The starting design was an antibody Fv modelled against a DUF86 domain-containing protein from Microbacteriaceae.

Target sequence: MTHEFDRTDALLADIRDLVRHANLITARGREVFFDRADRTQQLAAKAIVIDLQAAVERLPEGYRDRHPEVAWAELQAMRNYLANDYANTDYQIVWNTLVTDFPRLLVQLGIA

Starting design: VH: EVQLQQSGTVLARPGTSVKMSCKASGYIFIIYSIHWVKQRPGQGLEWIGSILPFNGKTNYKQKFKGKAKLTAVTSASTAYMEVNSLTNEDSAVYYCTRRDLTGTLAYWGQGTLVTVSA VL: DIQMTQTTSSLSASLGDRVTIGCRASQDVGLALNWYQQKPDGAVRLLIYYADRLASGVPSRFSGSGSGTHFSLTISNLEQEDIGTYFCHQYYSRVLTFGSGTKLEIK

The two are predicted to dock like this:
């Protein structure tokens, strides 16, 4: 009957797992990420960012209301940019998101 | 690498308007909100409001509604603030700052000094 | 609006000292509290975010603590470059507010 708690916990676990994979990418280093001959890390990172922000948007409204400090609108804007940009993605933005924003977001959500 | 370059010092008369700019570089302009902060001489920081260029939505502190107008031109990666009906109380340094995805105002412009005098 | 109070408006300390600057919120802001340094030339720099997290590039002699309504910034081993004004800032509510600031001078 506490379906909201079950869904919230599952989404938070998904977010933590996505960030764990992002950490594998960043741990391989910037040189590997920006290798022009091998775009595998960039494509994986883009997918992770899109999926993580989608999971964040699916968090229940009650949960999001308890975290008004999170930049919910900017998160939506980032996902829309990445998902709808047929042109080149700016992978410096993707890299900065993985390195800076994701660790901070986990702290804010209490799942670091 | 993220930079916010603000327009220069303004000397203005009471009752007029001033429009100042904040040109952003080093990031994708439309996905991060730009916030504006006022600092009168010798005083603290006061939040004015914000704009998210992605959808043009603005938020204002109540005392600045109708007093300040925030806009953004995405093709120029530039946010603007217009302050109308200037009085001596509007003499201040005005900062633009970018909010990151965590809600933190992490990147700041150098400030625009506005001096209002008769 | 959430009022942020810094009761100490200025303080003077010696090189190498440890100082603590306090900040009180008029209502519970959880951990949504940042500390900023404003240099004498007006430049503003994030020091601490989310109450106690050190911002990138900030020396480890800066630390933050607290939650809810009471917060502090500690600067250990003061250096000449630490001259400036320190502001707390809450971003819990949609209307953002700052403390009045604490000016730090080195004797």
């Amino acid at each position: 009957m506490t379906h909201e708690f079950d869904r919230t916990d599952a989404l938070l676990a998904d977010i933590r797992d996505l960030v764990r994979h992002a950490n594998l990418i960043t741990a391989r280093g910037r040189e590997v990420f920006f290798d022009r001959a091998d775009r595998t890390q960039q494509l994986a990172a883009k997918a992770i960012v899109i999926d993580l922000q989608a999971a964040v948007e699916r968090l229940p409204e009650g949960y999001r209301d308890r975290h008004p400090e999170v930049a919910w609108a900017e998160l939506q804007a980032m996902r829309n940019y990445l998902a709808n940009d047929y042109a080149n993605t700016d992978y410096q933005i993707v890299w900065n998101t993985l390195v800076t924003d994701f660790p901070r977001l986990l702290v804010q959500l209490g799942i670091a | 690498e993220v930079q916010l370059q603000q327009s220069g010092t303004v000397l203005a008369r009471p009752g007029t308007s001033v429009k100042m700019s904040c040109k952003a570089s080093g990031y994708i302009f439309i996905i991060y909100s730009i916030h504006w902060v006022k600092q009168r001489p010798g005083q603290g920081l006061e939040w004015i409001g914000s704009i998210l260029p992605f959808n043009g939505k603005t938020n204002y502190k109540q005392k600045f509604k109708g007093k300040a107008k925030l806009t953004a031109v995405t093709s120029a990666s530039t946010a603007y603030m217009e302050v109308n009906s200037l009085t001596n109380e509007d003499s201040a340094v005005y900062y633009c700052t970018r909010r990151d995805l965590t809600g933190t105002l992490a990147y700041w412009g150098q400030g625009t000094l506005v001096t209002v005098s008769a | 609006d959430i009022q942020m109070t810094q009761t100490t408006s200025s303080l003077s300390a010696s090189l190498g000292d440890r100082v603590t600057i306090g900040c009180r919120a008029s209502q519970d802001v959880g951990l949504a509290l940042n500390w900023y340094q404003q240099k004498p030339d007006g430049a503003v720099r994030l020091l601490i975010y989310y109450a106690d997290r050190l911002a990138s590039g900030v020396p480890s002699r800066f630390s933050g603590s607290g939650s809810g309504t009471h917060f502090s910034l500690t600067i250990s081993n003061l250096e000449q470059e630490d001259i400036g004004t320190y502001f707390c800032h809450q971003y819990y509510s949609r209307v953002l507010t700052f403390g009045s600031g604490t000016k730090l001078e080195i004797k």

Structures and changes in binding were all predicted computationally, with nothing measured in the lab. HC and LC mark the binder's heavy and light chains, each numbered sequentially; unprefixed residues belong to the target.

The heavy chain lay across a helical face, with HC I28, HC I31, HC L52 and HC F54 covering a largely nonpolar patch around A73, A77, M78, Y81 and I93. In CDR-H3, HC L101 packed against L75, while HC R99 and HC D100 formed salt bridges with E74 and R104. Light-chain tyrosines met the loop at P68 and E69 and the helix from R104 to Q108. This design was the first baseline.

## Step 1: CDR-H1, H2 and L2

HC Y32→V + HC F54→L + LC R53→A was predicted to be harmful. HC F54 had rested on A77 and N80, LC R53 on V107, and HC Y32 had grazed M78. Shrinking all three may have removed too much surface, but the variant could not be placed reliably.

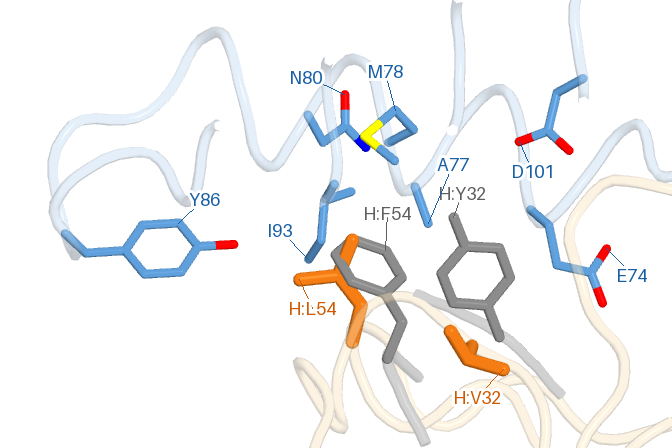
HC F54→L and HC Y32→V near E74, A77, M78 and N80, with old side chains gray, new ones orange and target residues blue. Throughout, dashed lines are the polar contacts of just the one model drawn; the description keeps to bonds found in a majority of the models.

## Step 2: CDR-H1 and H2

HC I31→V + HC L52→M was predicted to be harmless, leaving the baseline in place. Valine kept M78 and Y81 but lost A77, while the longer methionine reached beyond A73 to E74 and A77. The changes may have offset each other.

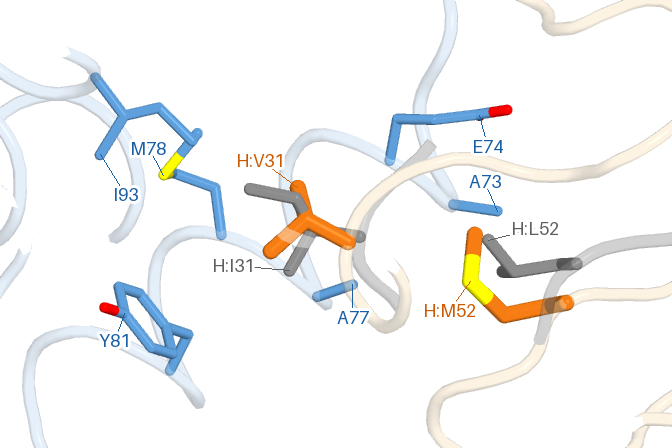
HC I31→V and HC L52→M beside A73, E74, A77, M78 and Y81.

## Step 3: CDR-H1 and H3

The prediction for HC I28→G + HC R99→N + HC D100→E was that it would be damaging. Glycine removed the side chain covering Y81 and I93, and neutral asparagine could not replace the salt bridge to E74, although glutamate kept the charge that had paired with R104. No dependable pose emerged to test these explanations.

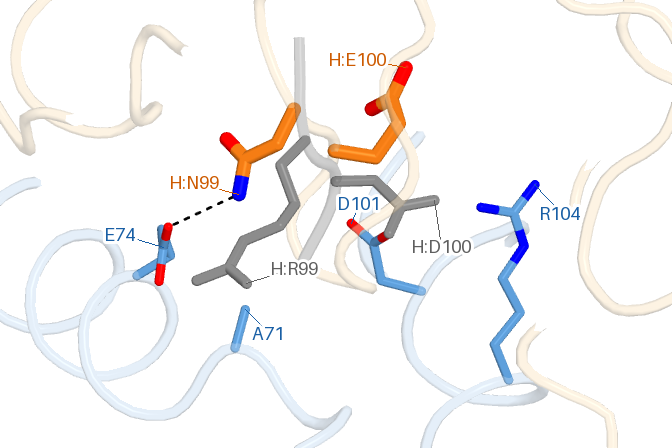
HC D100→E and HC R99→N with A71, E74, D101 and R104.

## Step 4: CDR-H1, H2 and L2

HC I31→V + HC L52→F + LC R53→N was predicted to be highly advantageous and became the baseline. Valine kept A77, M78 and Y81, phenylalanine covered E74 as well as A73, and asparagine mostly withdrew from V107. HC Y32 gained packing on M78 and a hydrogen bond to D101. Since step 2 shared the valine, the difference probably came from the broad ring, the removal of a positive charge from the vicinity of R104, or both.

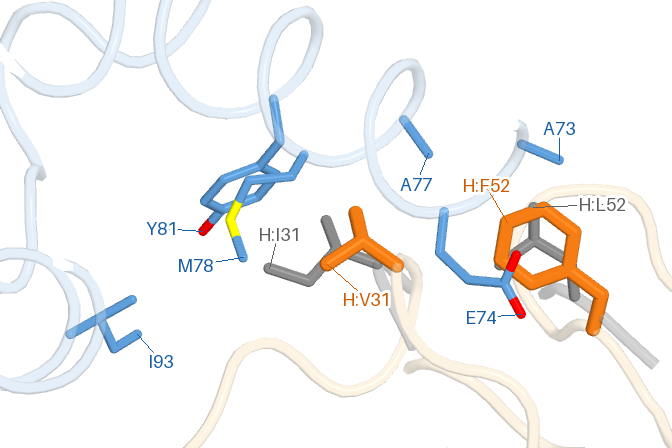
HC I31→V and HC L52→F against A73, E74, A77, M78 and Y81.

## Step 5: CDR-H1, H3 and LC framework

HC G26→F + HC L101→I + LC Y49→R was predicted to be very harmful. Phenylalanine found no lasting contact. Isoleucine kept the backbone hydrogen bond to A71 and packing on L75, but traded E74 and L105 for D101 and F102. Arginine placed a positive charge beside R104, a likely source of repulsion, and the HC D100 salt bridge to that residue disappeared.

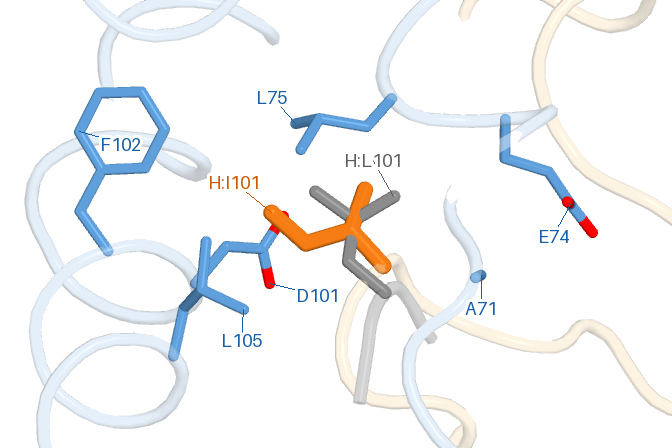
HC L101→I among A71, E74, L75, D101, F102 and L105.

## Step 6: LC framework and CDR-L2

LC Y49→F + LC Y50→H, though chemically modest, was predicted to be severely damaging. Phenylalanine still lay against R104, and histidine added V107 to the existing Q108 contact. Elsewhere, HC L101 left L105 and HC D100 sat near the like-charged D101, but the local contacts did not explain so large a loss.

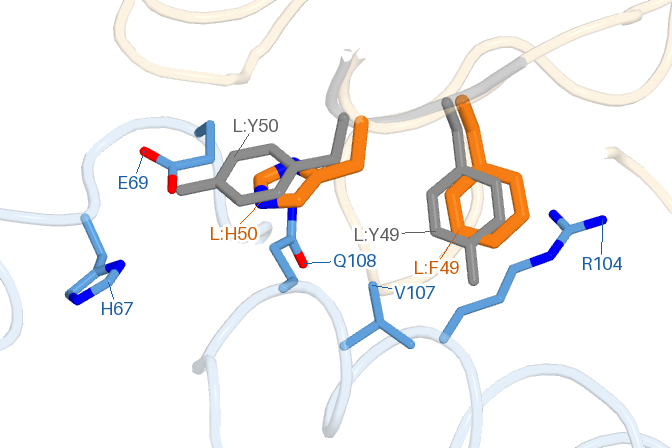
LC Y50→H and LC Y49→F near R104, V107 and Q108.

## Step 7: CDR-L3

Predictions marked LC Y91→P + LC Y92→F as very harmful. Packing on E69 and P68 persisted, but proline could not make the hydrogen bond from LC Y91 to Q108. Losing that link, or constraining the loop backbone, may have contributed.

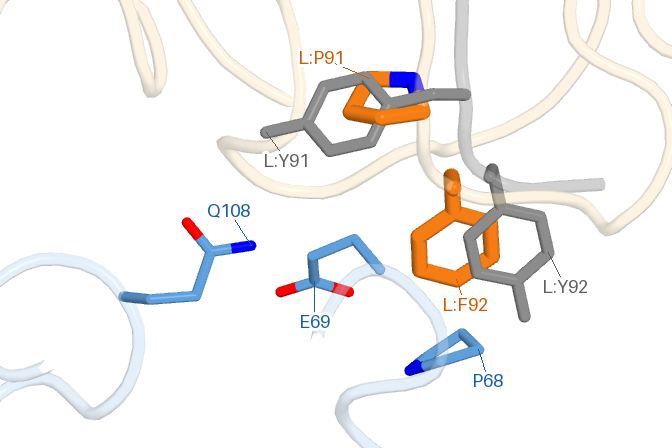
LC Y91→P and LC Y92→F beside P68, E69 and Q108.

## Step 8: CDR-H3 and L2

HC D100→L + HC T102→A + LC A55→D was predicted to be helpful and was carried forward. The salt bridge to R104 moved from HC D100 to LC D55, a position previously out of contact. Leucine packed on D101 and R104, while alanine kept the backbone hydrogen bond to Q108. Relocating the acid plausibly satisfied R104 without crowding the negative D101.

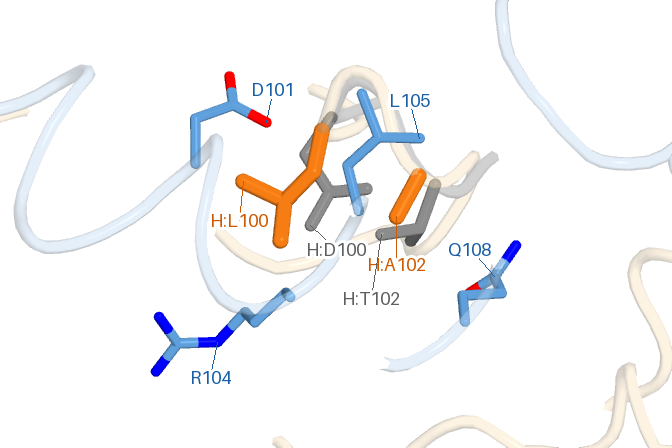
HC T102→A and HC D100→L with D101, R104, L105 and Q108.

## Step 9: CDR-H1, H3 and LC framework

HC Y27→L + HC L101→G + LC Y49→H was predicted to be severely damaging. HC Y27 had only brushed I93 and LC Y49 had covered R104, while HC L101 had nestled among E74, L75, D101 and F102. Glycine would be expected to leave that site empty, though the pose was too uncertain to tell.

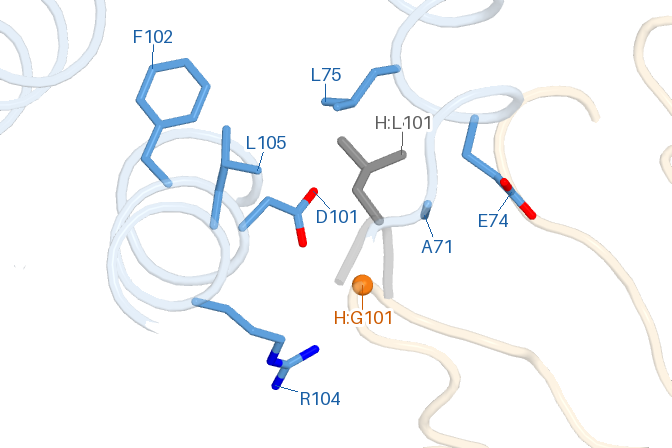
HC L101→G at the site formed by E74, L75, D101 and F102.

## Step 10: CDR-H1 and H3

HC I28→V + HC T104→I, predicted to be advantageous, became the next baseline. Valine gave up M78 but held Y81 and I93. Threonine had scarcely reached Q108, whereas isoleucine packed on R104, replacing HC L100 there, and LC Y50 gained a hydrogen bond to the Q108 backbone. The nonpolar side chain may have suited the arginine's hydrocarbon stem.

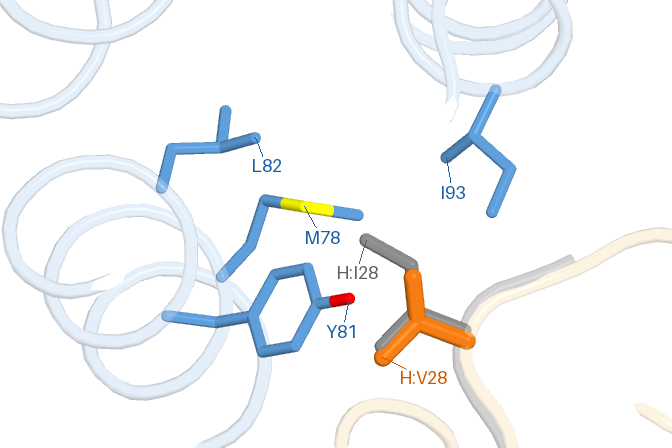
HC I28→V near M78, Y81 and I93.

## Step 11: CDR-L2 and L3

LC N53→Q + LC Y91→W was predicted to be strongly harmful. Glutamine reached V107 more fully, and tryptophan still packed on E69 and Q108. The tyrosine's hydrogen bond to Q108 was lost, however, suggesting that added bulk was no substitute.

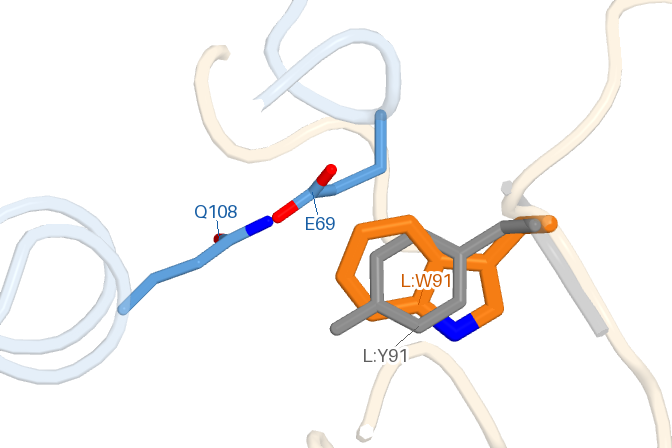
LC Y91→W between E69 and Q108.

## Step 12: LC framework, CDR-L2 and L3

For LC Y49→L + LC Y50→Q + LC Y91→F, the predicted effect was very damaging. Leucine retained R104 and V107 and added Q108. Glutamine lost the E69 packing and hydrogen bonds to H67 and the Q108 backbone, and phenylalanine lacked the hydroxyl that had bonded to Q108. Salt bridges from HC R98 to D101 and HC R99 to E74 also vanished, suggesting a disturbance across both chains.

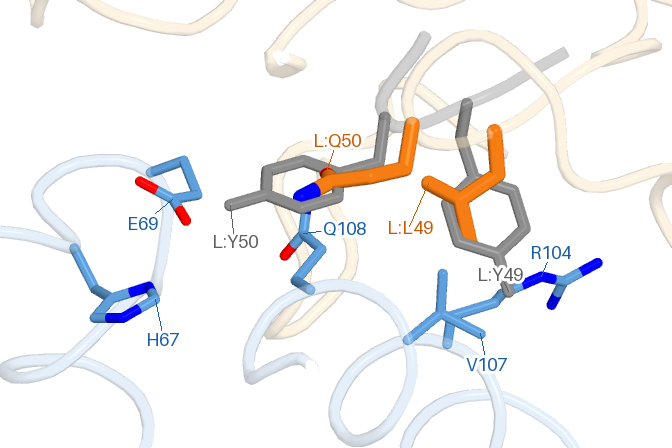
LC Y50→Q and LC Y49→L with H67, E69, R104, V107 and Q108.

## Step 13: CDR-H1, H2 and L3

HC Y27→V + HC F52→L + LC Y91→W was predicted to be highly harmful. It shrank a residue at the edge of I93, removed the ring over A73 and E74, and again replaced the tyrosine bonded to Q108. Without a trustworthy pose, the new contacts remained unknown.

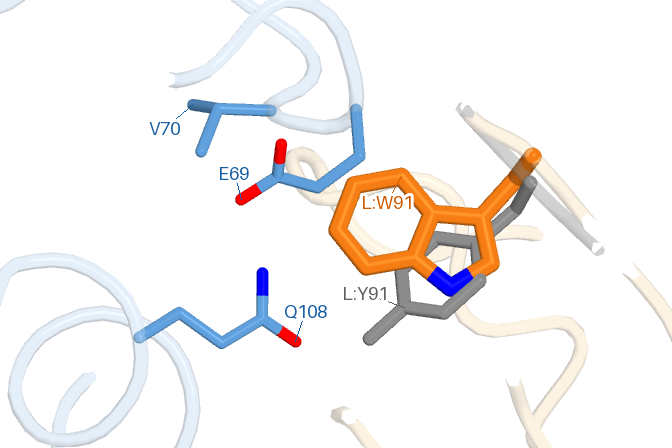
LC Y91→W near E69, V70 and Q108, with the variant laid onto the earlier design's pose.

## Step 14: CDR-H1, H2 and L3

The combination HC Y27→D + HC F52→W + LC Y91→I was predicted to be strongly damaging. Aspartate stayed marginal to I93, tryptophan gained a hydrogen bond to E74 but left A73, and isoleucine kept E69 but lost Q108 entirely. Every replacement of LC Y91 had come with a large predicted loss, although always alongside other mutations.

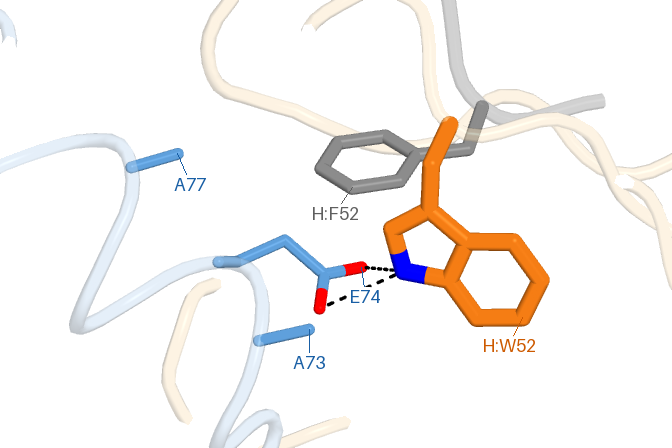
HC F52→W beside A73, E74 and A77.

## Step 15: CDR-H1, L2 and LC framework

HC V28→K + LC Y49→I + LC Y50→D was predicted to be very harmful. Lysine preserved packing on Y81 and I93, but isoleucine lost V107. Aspartate gave up the tyrosine's contacts with H67, E69 and Q108 and only grazed R104. It was probably too short to span the site, and its charge ill suited to E69.

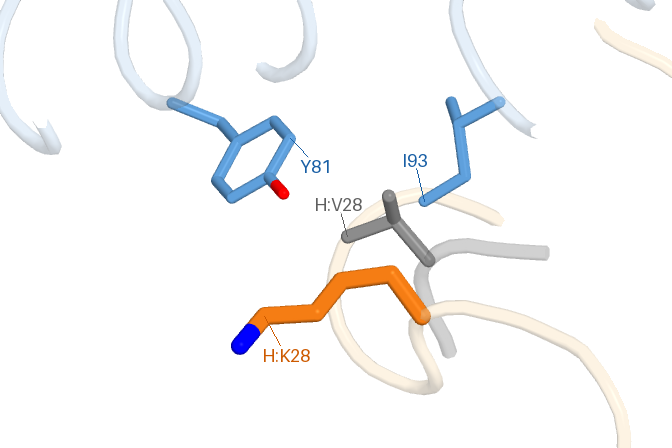
HC V28→K against Y81 and I93.

## Final design

The best design came from step 10 and carried the mutations of steps 4, 8 and 10. It was predicted to bind far better than the start, with a confidently modelled interface.

Final sequence: VH: EVQLQQSGTVLARPGTSVKMSCKASGYVFIVYSIHWVKQRPGQGLEWIGSIFPFNGKTNYKQKFKGKAKLTAVTSASTAYMEVNSLTNEDSAVYYCTRRLLAGILAYWGQGTLVTVSA VL: DIQMTQTTSSLSASLGDRVTIGCRASQDVGLALNWYQQKPDGAVRLLIYYADNLDSGVPSRFSGSGSGTHFSLTISNLEQEDIGTYFCHQYYSRVLTFGSGTKLEIK

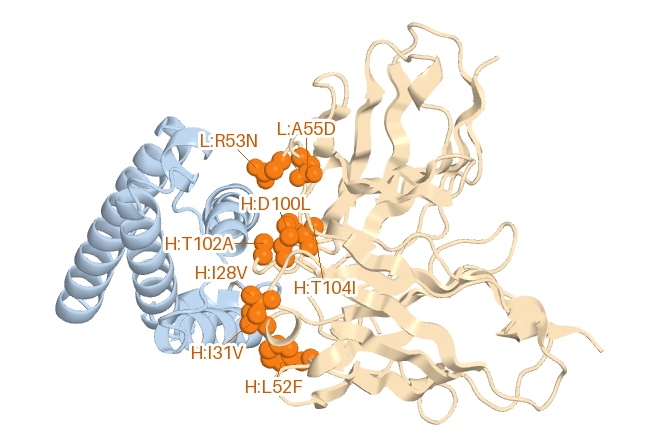
The whole final complex, with the target pale blue, the binder pale orange and side chains that differ from the start as orange spheres.

## What the predictions favored

Because mutations came in groups, preferences at single positions remained inferences. The patch around A77, M78, Y81 and I93 favored nonpolar cover, with valines sufficient at HC 28 and HC 31, aromatics at HC 32 and HC 54, and phenylalanine at HC 52 over A73 and E74. At the center, the predictions favored HC L101 against L75, with HC R98 and HC R99 paired to D101 and E74. R104 was best served by an acid at LC 55 and nonpolar neighbors at HC 100, HC 102 and HC 104, with a small neutral residue at LC 53.

The light-chain tyrosines appeared least replaceable: LC Y49 covered R104 and V107, while LC Y50 and LC Y91 spanned E69 and Q108 with both packing and hydrogen bonds. The predictions argued against exchanging these tyrosines, shortening HC L101 or HC R99, and placing like charges beside R104 or D101.